Q: The target is Gar1, an H/ACA RNA-protein complex protein from Thermoprotei: MELIPLGSVISVFKDQVVVVKIENPSRIPELGSRAYHKGGLKQVGIVSDIIGPTREPYAVIKMIQGASVSVGEELVYEPRRRKRVR
The starting nanobody, numbered sequentially like the target, is: QVQLVESGGGSVQAGGSLRLSCAASGSTDDISTMAWFRQAPGKGREGVAVISLRTYYADAVKGRFTISQDNAKNTLYLQMNSLKPEDTAMYYCAAAEYYYSRSRLLPPGSYAYWGQGTQVTVSS

A model of the two together, with the target as the first chain:
Amino acid sequence: MELIPLGSVISVFKDQVVVVKIENPSRIPELGSRAYHKGGLKQVGIVSDIIGPTREPYAVIKMIQGASVSVGEELVYEPRRRKRVR
Amino acid sequence: QVQLVESGGGSVQAGGSLRLSCAASGSTDDISTMAWFRQAPGKGREGVAVISLRTYYADAVKGRFTISQDNAKNTLYLQMNSLKPEDTAMYYCAAAEYYYSRSRLLPPGSYAYWGQGTQVTVSS
């Protein structure tokens, strides 16, 4: 399982939505990518959106039920492979 | 600064096709969203298609128009098929240095850079 650094949590809304400041603006996660706690064992949620200035982007994560994160926590993500449907 | 220049407009009969191009130059590395707008005589400027992380189209053009970008990211295209007289308008290219929370049609004020436009005329 390949895991890539995503960035640090800057806010958490009602244990439903997490906003992460993206560490590497040149490597944007694909929408639908699974996000995990650092160490990769527990899923936090799924990347649902990318927002903000191109040079200072943020990932919006829809949390899975039962997940919890803290502001300042570093997250990682799994690159998503999608087969094109014609 | 980013400069946008449209081309490919012209006159065509209903049912025909045109391909618009928009050449981007200058400091383009930070462009993350590009779009086509159009303005018919006596009407406001309206969104046609947008490309960013996803593509979105106005209902009036879905299935007929395709927005695309070359891999060098310097040229935006609009393939316009099955053209109708109501597609007659000045078509504008627009760009932004910003990811938006919804990759959908956005109002003109969301875009920092604009081309001068290219005229499309569809005759019945």
């Amino acid at each position: 399982m390949e895991l890539i650094p995503l960035g640090s949590v800057i806010s958490v809304f009602k244990d439903q939505v997490v906003v992460v400041k993206i560490e590497n603006p040149s490597r944007i996660p694909e929408l639908g990518s699974r996000a995990y706690h650092k160490g990769g064992l527990k899923q936090v949620g799924i990347v649902s959106d990318i927002i903000g200035p191109t040079r200072e982007p943020y990932a919006v994560i829809k949390m899975i039920q039962g997940a919890s994160v803290s502001v300042g926590e570093e997250l990682v993500y799994e690159p998503r492979r999608r087969k094109r449907v014609r | 600064q980013v400069q946008l220049v449209e081309s490919g407009g012209g006159s065509v009969q209903a049912g025909g096709s045109l391909r618009l191009s928009c050449a981007a130059s200058g400091s383009t590395d930070d462009i993350s969203t590009m779009a086509w707008f159009r303005q018919a005589p006596g009407k406001g400027r309206e969104g046609v298609a947008v490309i960013s992380l996803r593509t979105y189209y106005a209902d009036a053009v879905k299935g007929r128009f395709t927005i695309s970008q070359d891999n060098a990211k310097n040229t935006l295209y609009l393939q316009m098929n099955s053209l109708k007289p109501e597609d007659t308008a000045m078509y504008y290219c627009a760009a932004a240095e910003y990811y938006y929370s919804r990759s959908r049609l956005l109002p003109p004020g969301s875009y920092a850079y604009w081309g001068q436009g290219t005229q499309v005329t569809v005759s019945s």

A: All structures and binding changes here are computed predictions, not measurements.

Q: Can I change the binder's tyrosine 100 to phenylalanine without worrying about losing binding?

A: Yes, predicted binding improves, and this variant becomes the template. In CDR3, Tyr100 only grazes the target's Asp49, Ile50 and Ile51, and phenylalanine still brushes Asp49 and Ile50. The hydroxyl seems dispensable, but such faint contacts don't explain the gain.

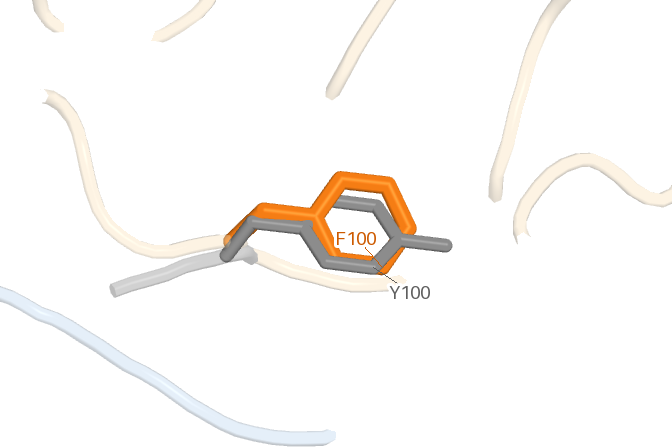
Tyrosine 100 to phenylalanine, with the old side chain gray and the new orange; target residues, blue in these close-ups, are too distant to appear. Dashes in these pictures mark polar contacts in a single prediction; some don't hold up in repeat predictions, and the text doesn't count them.

Q: Does changing tyrosine 98 to tryptophan damage the interface?

A: Yes, predicted binding suffers badly. Tyr98 in CDR3 rests against the target's Gly52 and Pro53, and its backbone hydrogen-bonds to Thr54. With tryptophan, no reliable bound arrangement emerges; the larger ring may suit this loop poorly.

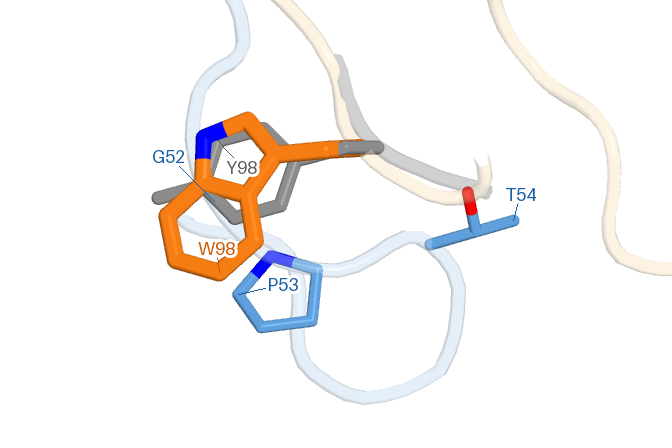
Tyrosine 98 to tryptophan, with target Gly52, Pro53 and Thr54.

Q: How would binding shift with serine 32 changed to glutamine?

A: It is predicted to weaken sharply. Ser32 in CDR1 sits against the target's Thr54 and hydrogen-bonds to it. The variant cannot be placed with confidence, perhaps because glutamine needs more room.

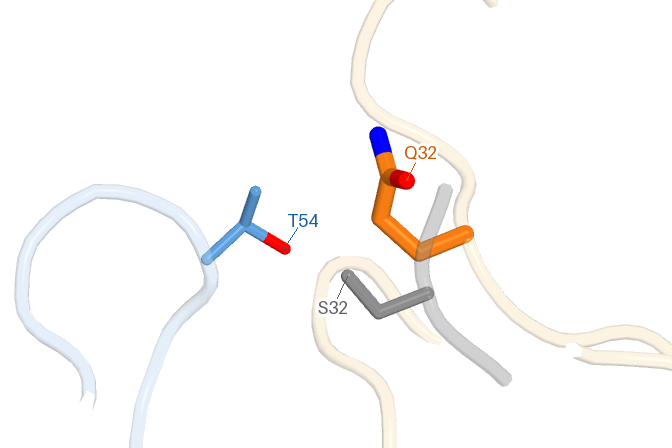
Serine 32 to glutamine, with target Thr54.

Q: Does tyrosine 98 to isoleucine favour or disfavour binding?

A: It strongly disfavours predicted binding, leaving the complex uncertain. Isoleucine is hydrophobic, but its branched shape may not replace a flat ring lying against the target's Gly52 and Pro53.

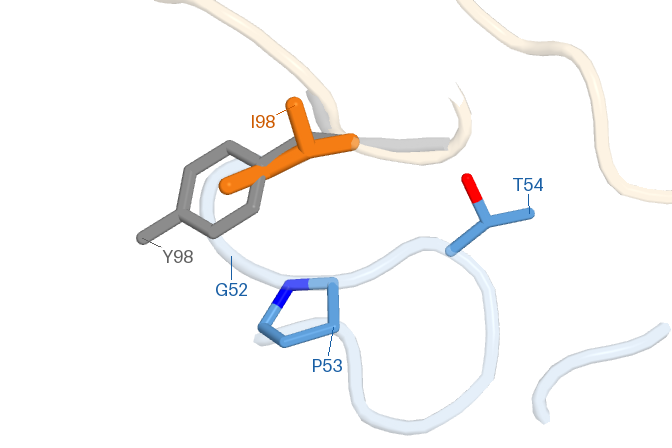
Tyrosine 98 to isoleucine, with target Gly52, Pro53 and Thr54.

Q: Would leucine 53 to lysine disrupt binding?

A: Yes, severely, in the prediction. Leu53 in CDR2 nestles against the target's Leu31 and Ile50. Lysine still touches Ile50, hydrogen-bonds to its backbone and forms a salt bridge with Asp49. However, the Leu31 contact goes, and the binder's Tyr99 loses touch with the target's Ile28. The new polar bonds apparently cannot repay the lost hydrophobic packing.

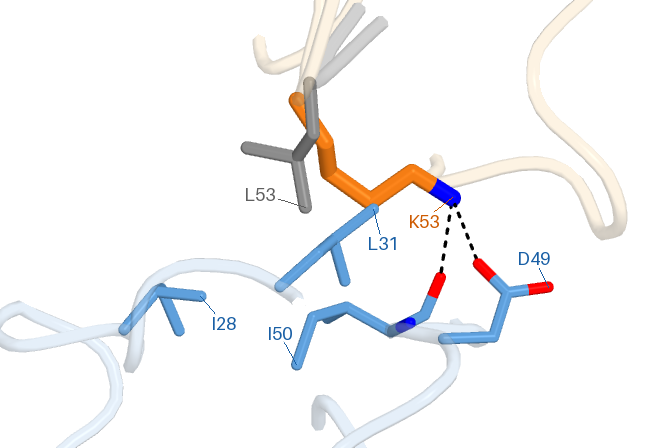
Leucine 53 to lysine, with target Ile28, Leu31, Asp49 and Ile50.

Q: Is tyrosine 98 to histidine, with serine 101 to leucine, affinity-enhancing, affinity-reducing or neutral?

A: Strongly affinity-reducing, by prediction, with no dependable structure. Histidine offers the target's Gly52 and Pro53 a smaller, more polar ring, while leucine adds bulk where Ser101 in CDR3 skims the target's Asp49 and Ile51. Either could be responsible.

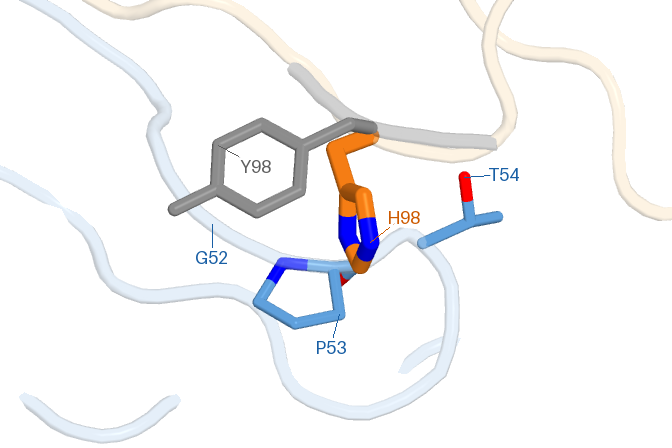
Tyrosine 98 to histidine, laid onto the earlier design's pose, with target Gly52, Pro53 and Thr54.

Q: Can I safely order alanine 96 to serine together with tyrosine 98 to glycine?

A: No, expect a steep drop in binding. Ala96 in CDR3 has no stable target contact, while glycine removes the ring covering the target's Gly52 and Pro53. How the variant would bind is unclear. The missing ring is a plausible cause, though the changes aren't separated.

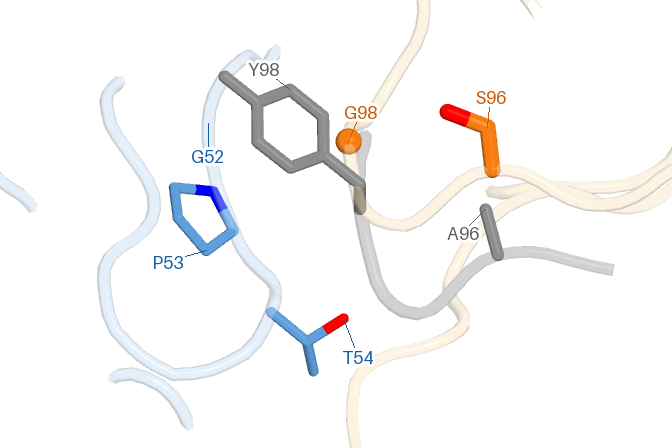
Tyrosine 98 to glycine and alanine 96 to serine, with target Gly52, Pro53 and Thr54.

Q: Can you tell me whether tyrosine 99 to leucine harms the interface?

A: Yes, modelled binding suffers greatly. Tyr99 in CDR3 lies among the target's Ile28, Ile50, Ile51, Thr54 and Pro57, with a backbone-to-backbone hydrogen bond to Gly52. Leucine yields no convincing complex and is probably too short to span this largely hydrophobic patch.

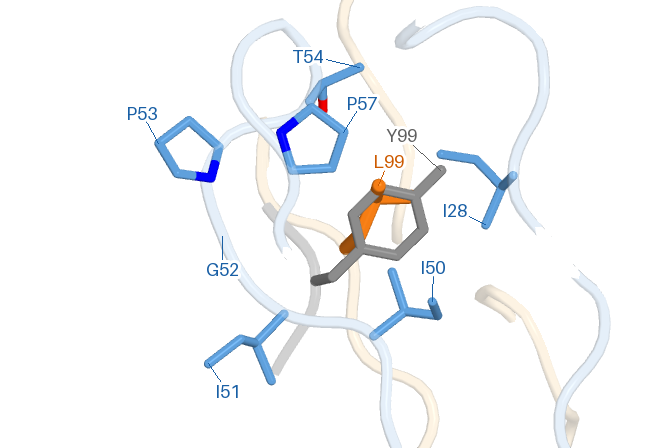
Tyrosine 99 to leucine, with target Ile28, Pro57 and Ile50 through Thr54.

Q: What happens to binding with tyrosine 99 to phenylalanine plus serine 101 to arginine?

A: It is expected to weaken greatly, and the binder's placement becomes uncertain. Position 99 loses its hydroxyl, and a long, charged side chain replaces serine near the target's Asp49 and Ile51. This pair alone cannot show which matters.

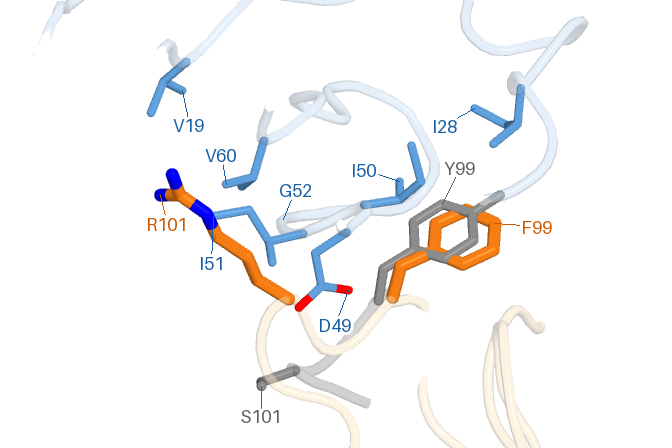
Tyrosine 99 to phenylalanine and serine 101 to arginine, laid onto the earlier design's pose, with target residues including Ile28, Asp49, Ile50 and Ile51.

Q: Is tyrosine 99 to phenylalanine, on its own, favourable or unfavourable?

A: Very unfavourable for predicted binding. Phenylalanine keeps the backbone bond to the target's Gly52 and the packing against Ile50, Ile51, Thr54 and Pro57, but no longer reaches Ile28. The binder's Asp30 also stops pressing against Thr54. The hydroxyl may supply needed reach, and removing it causes a large loss even without Arg101.

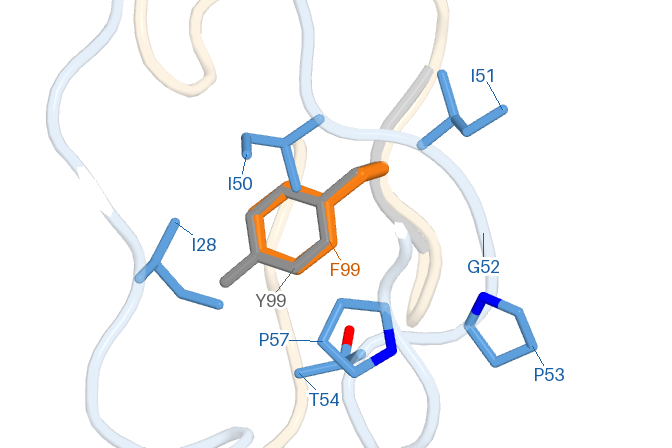
Tyrosine 99 to phenylalanine, with target Ile28, Pro57 and Ile50 through Thr54.

Q: Would tyrosine 99 to methionine disrupt binding?

A: Yes, the predicted loss is large, and no trustworthy complex forms. A slim, flexible chain probably cannot reproduce tyrosine's broad contact with the patch around the target's Ile28, Ile50 and Pro57.

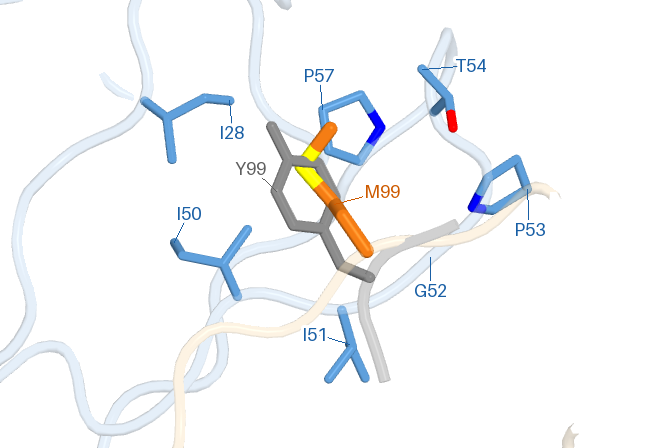
Tyrosine 99 to methionine, with target Ile28, Pro57 and Ile50 through Thr54.

Q: How would you categorise serine 32 to threonine with tyrosine 98 to isoleucine?

A: As heavily affinity-reducing in the model, with the binding geometry unresolved. Threonine keeps a hydroxyl but adds a methyl where serine meets the target's Thr54. Ile98 is already very costly alone, so this says little about threonine beyond its not offsetting that loss.

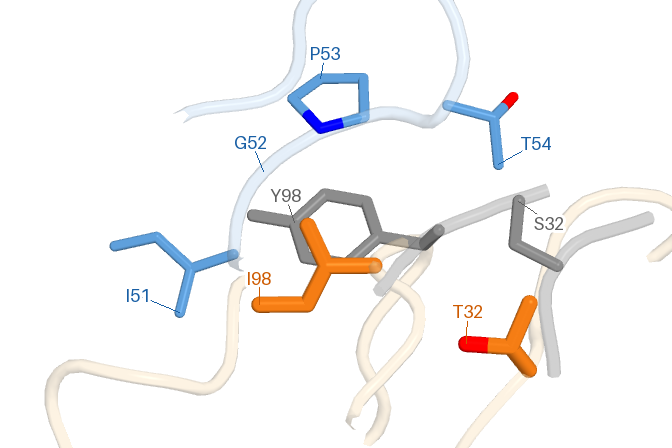
Serine 32 to threonine and tyrosine 98 to isoleucine, with target Ile51 through Thr54.

Q: Can I order arginine 102 to asparagine without losing binding?

A: Yes, binding should improve by prediction, making this the new template. Arg102 in CDR3 hydrogen-bonds to the backbone of the target's Ser48, whereas asparagine only lightly touches Leu31, Ser48 and Asp49. A shorter, neutral residue may be easier to accommodate, though the contacts don't establish why.

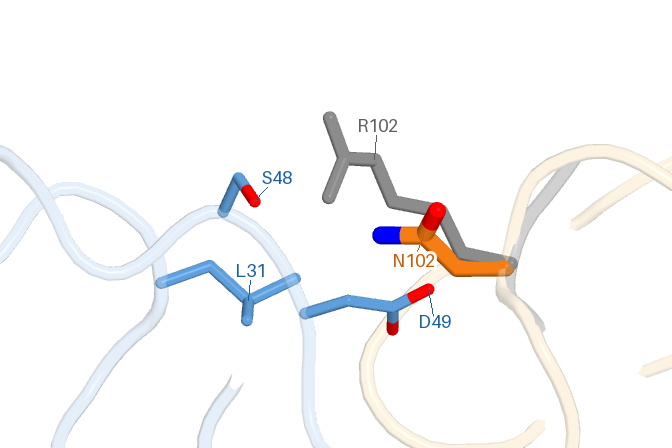
Arginine 102 to asparagine, with target Leu31, Ser48 and Asp49.

Q: On this template, does tyrosine 98 to tryptophan damage the interface?

A: Yes, predicted binding again falls a long way. This time tryptophan keeps the packing against the target's Gly52 and Pro53 and the backbone hydrogen bond to Thr54, so the contacts leave the loss unexplained.

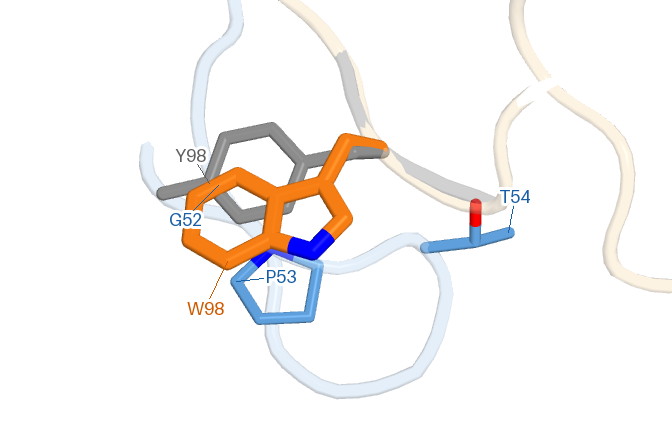
Tyrosine 98 to tryptophan, with target Gly52, Pro53 and Thr54.

Q: How would binding shift with serine 32 to aspartate and arginine 54 to glycine?

A: It is predicted to weaken drastically, with no clear bound position. Aspartate brings a charge to the spot beside the target's Thr54, while glycine removes the CDR2 side chain that leans on the target's Leu31. Either or both could be at fault.

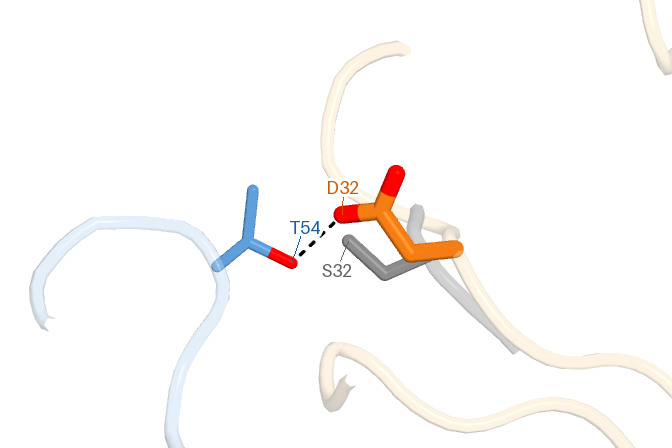
Serine 32 to aspartate, with target Thr54.

Q: Does serine 32 to glycine, with serine 101 to proline, favour or disfavour binding?

A: It favours predicted binding, and both changes enter the template. Ser32's hydrogen bond to the target's Thr54 gives way to a glancing contact. Ser101, which by now hydrogen-bonds to the target's Asp49, becomes a proline resting against Ile51. Proline may stiffen CDR3 and glycine may ease crowding, but neither can be credited alone.

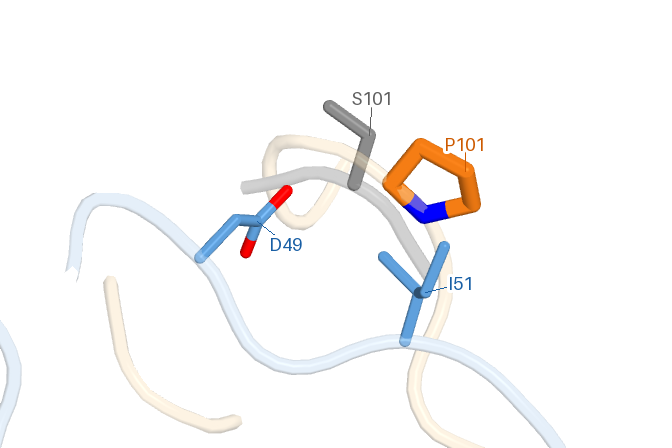
Serine 101 to proline, with target Asp49 and Ile51.

Q: Would tyrosine 99 to histidine disrupt binding?

A: Yes, modelled binding falls steeply, and the complex is poorly defined. Histidine is shorter than tyrosine and has a more polar ring, probably a poor match for the target's Ile28, Ile50, Ile51 and Pro57.

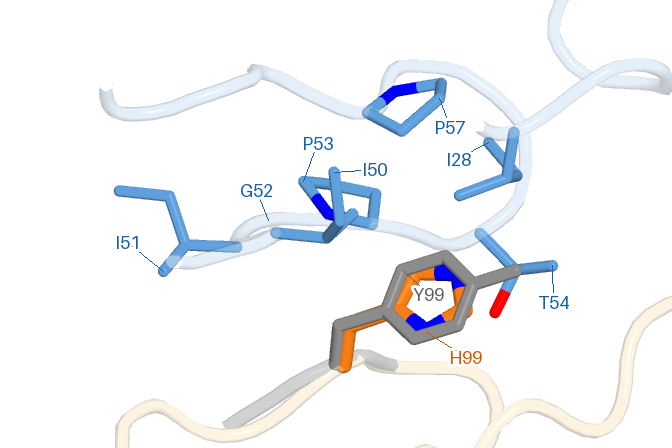
Tyrosine 99 to histidine, with target Ile28, Pro57 and Ile50 through Thr54.

Q: Is tyrosine 98 to phenylalanine affinity-enhancing, affinity-reducing or neutral?

A: About neutral in the prediction, so the template keeps tyrosine. Both rings lie against the target's Gly52 and Pro53, suggesting that the six-membered ring matters here and the hydroxyl does not.

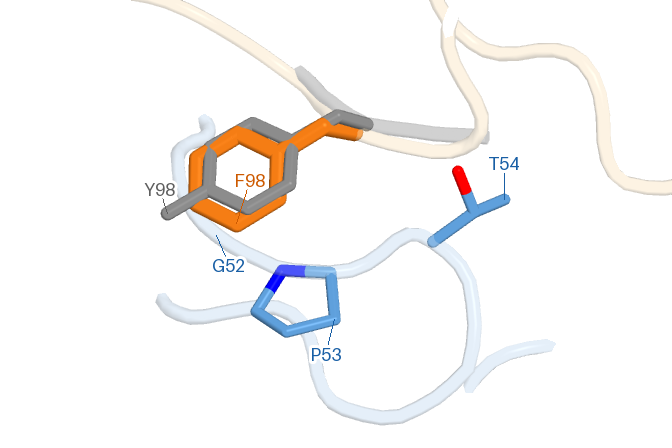
Tyrosine 98 to phenylalanine, with target Gly52, Pro53 and Thr54.

Q: Which design is best overall?

A: The one carrying Gly32, Phe100, Pro101 and Asn102. It is predicted to bind far better than the start, with moderate confidence in its interface: QVQLVESGGGSVQAGGSLRLSCAASGSTDDIGTMAWFRQAPGKGREGVAVISLRTYYADAVKGRFTISQDNAKNTLYLQMNSLKPEDTAMYYCAAAEYYFPNSRLLPPGSYAYWGQGTQVTVSS

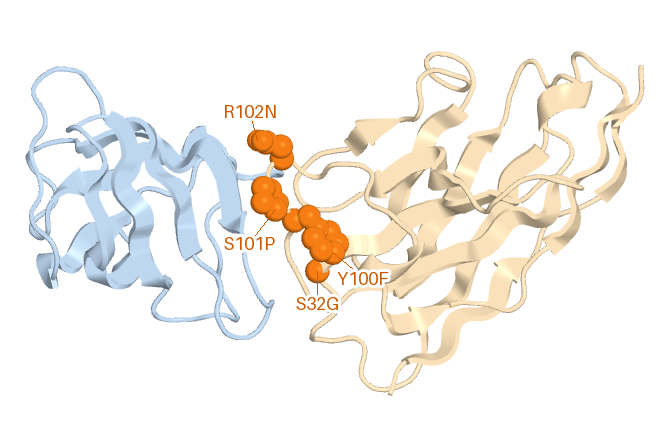
The final complex, with the target pale blue, the binder pale orange and side chains differing from the start as orange spheres.

Q: What does this target want from a binder?

A: The predictions favour hydrophobic packing and backbone hydrogen bonds along the target's strand and loop from Ser48 to Pro57. The binder's Tyr99 is central, reaching from Ile28 to Pro57 and pairing with Gly52's backbone; no replacement tried comes close. Position 98 needs tyrosine or phenylalanine over Gly52 and Pro53, and position 53 favours leucine against Leu31 and Ile50.

Around this core, the binder's Asp30 forms a salt bridge with the target's Arg55, and the backbones of Asp30 and Glu97 hydrogen-bond to Thr54, though neither position is varied. The binder's Arg54 touches Leu31, bonds to Ser48's backbone and pairs with Asp49's charge.

The predicted gains come at the edges: phenylalanine at 100, asparagine at 102, whose backbone ends up bonding to Asp49, and glycine at 32 together with proline at 101. The predictions argue against glutamine at 32, tryptophan or isoleucine at 98, removing Tyr99's hydroxyl, and trading hydrophobic packing at 53 for a salt bridge.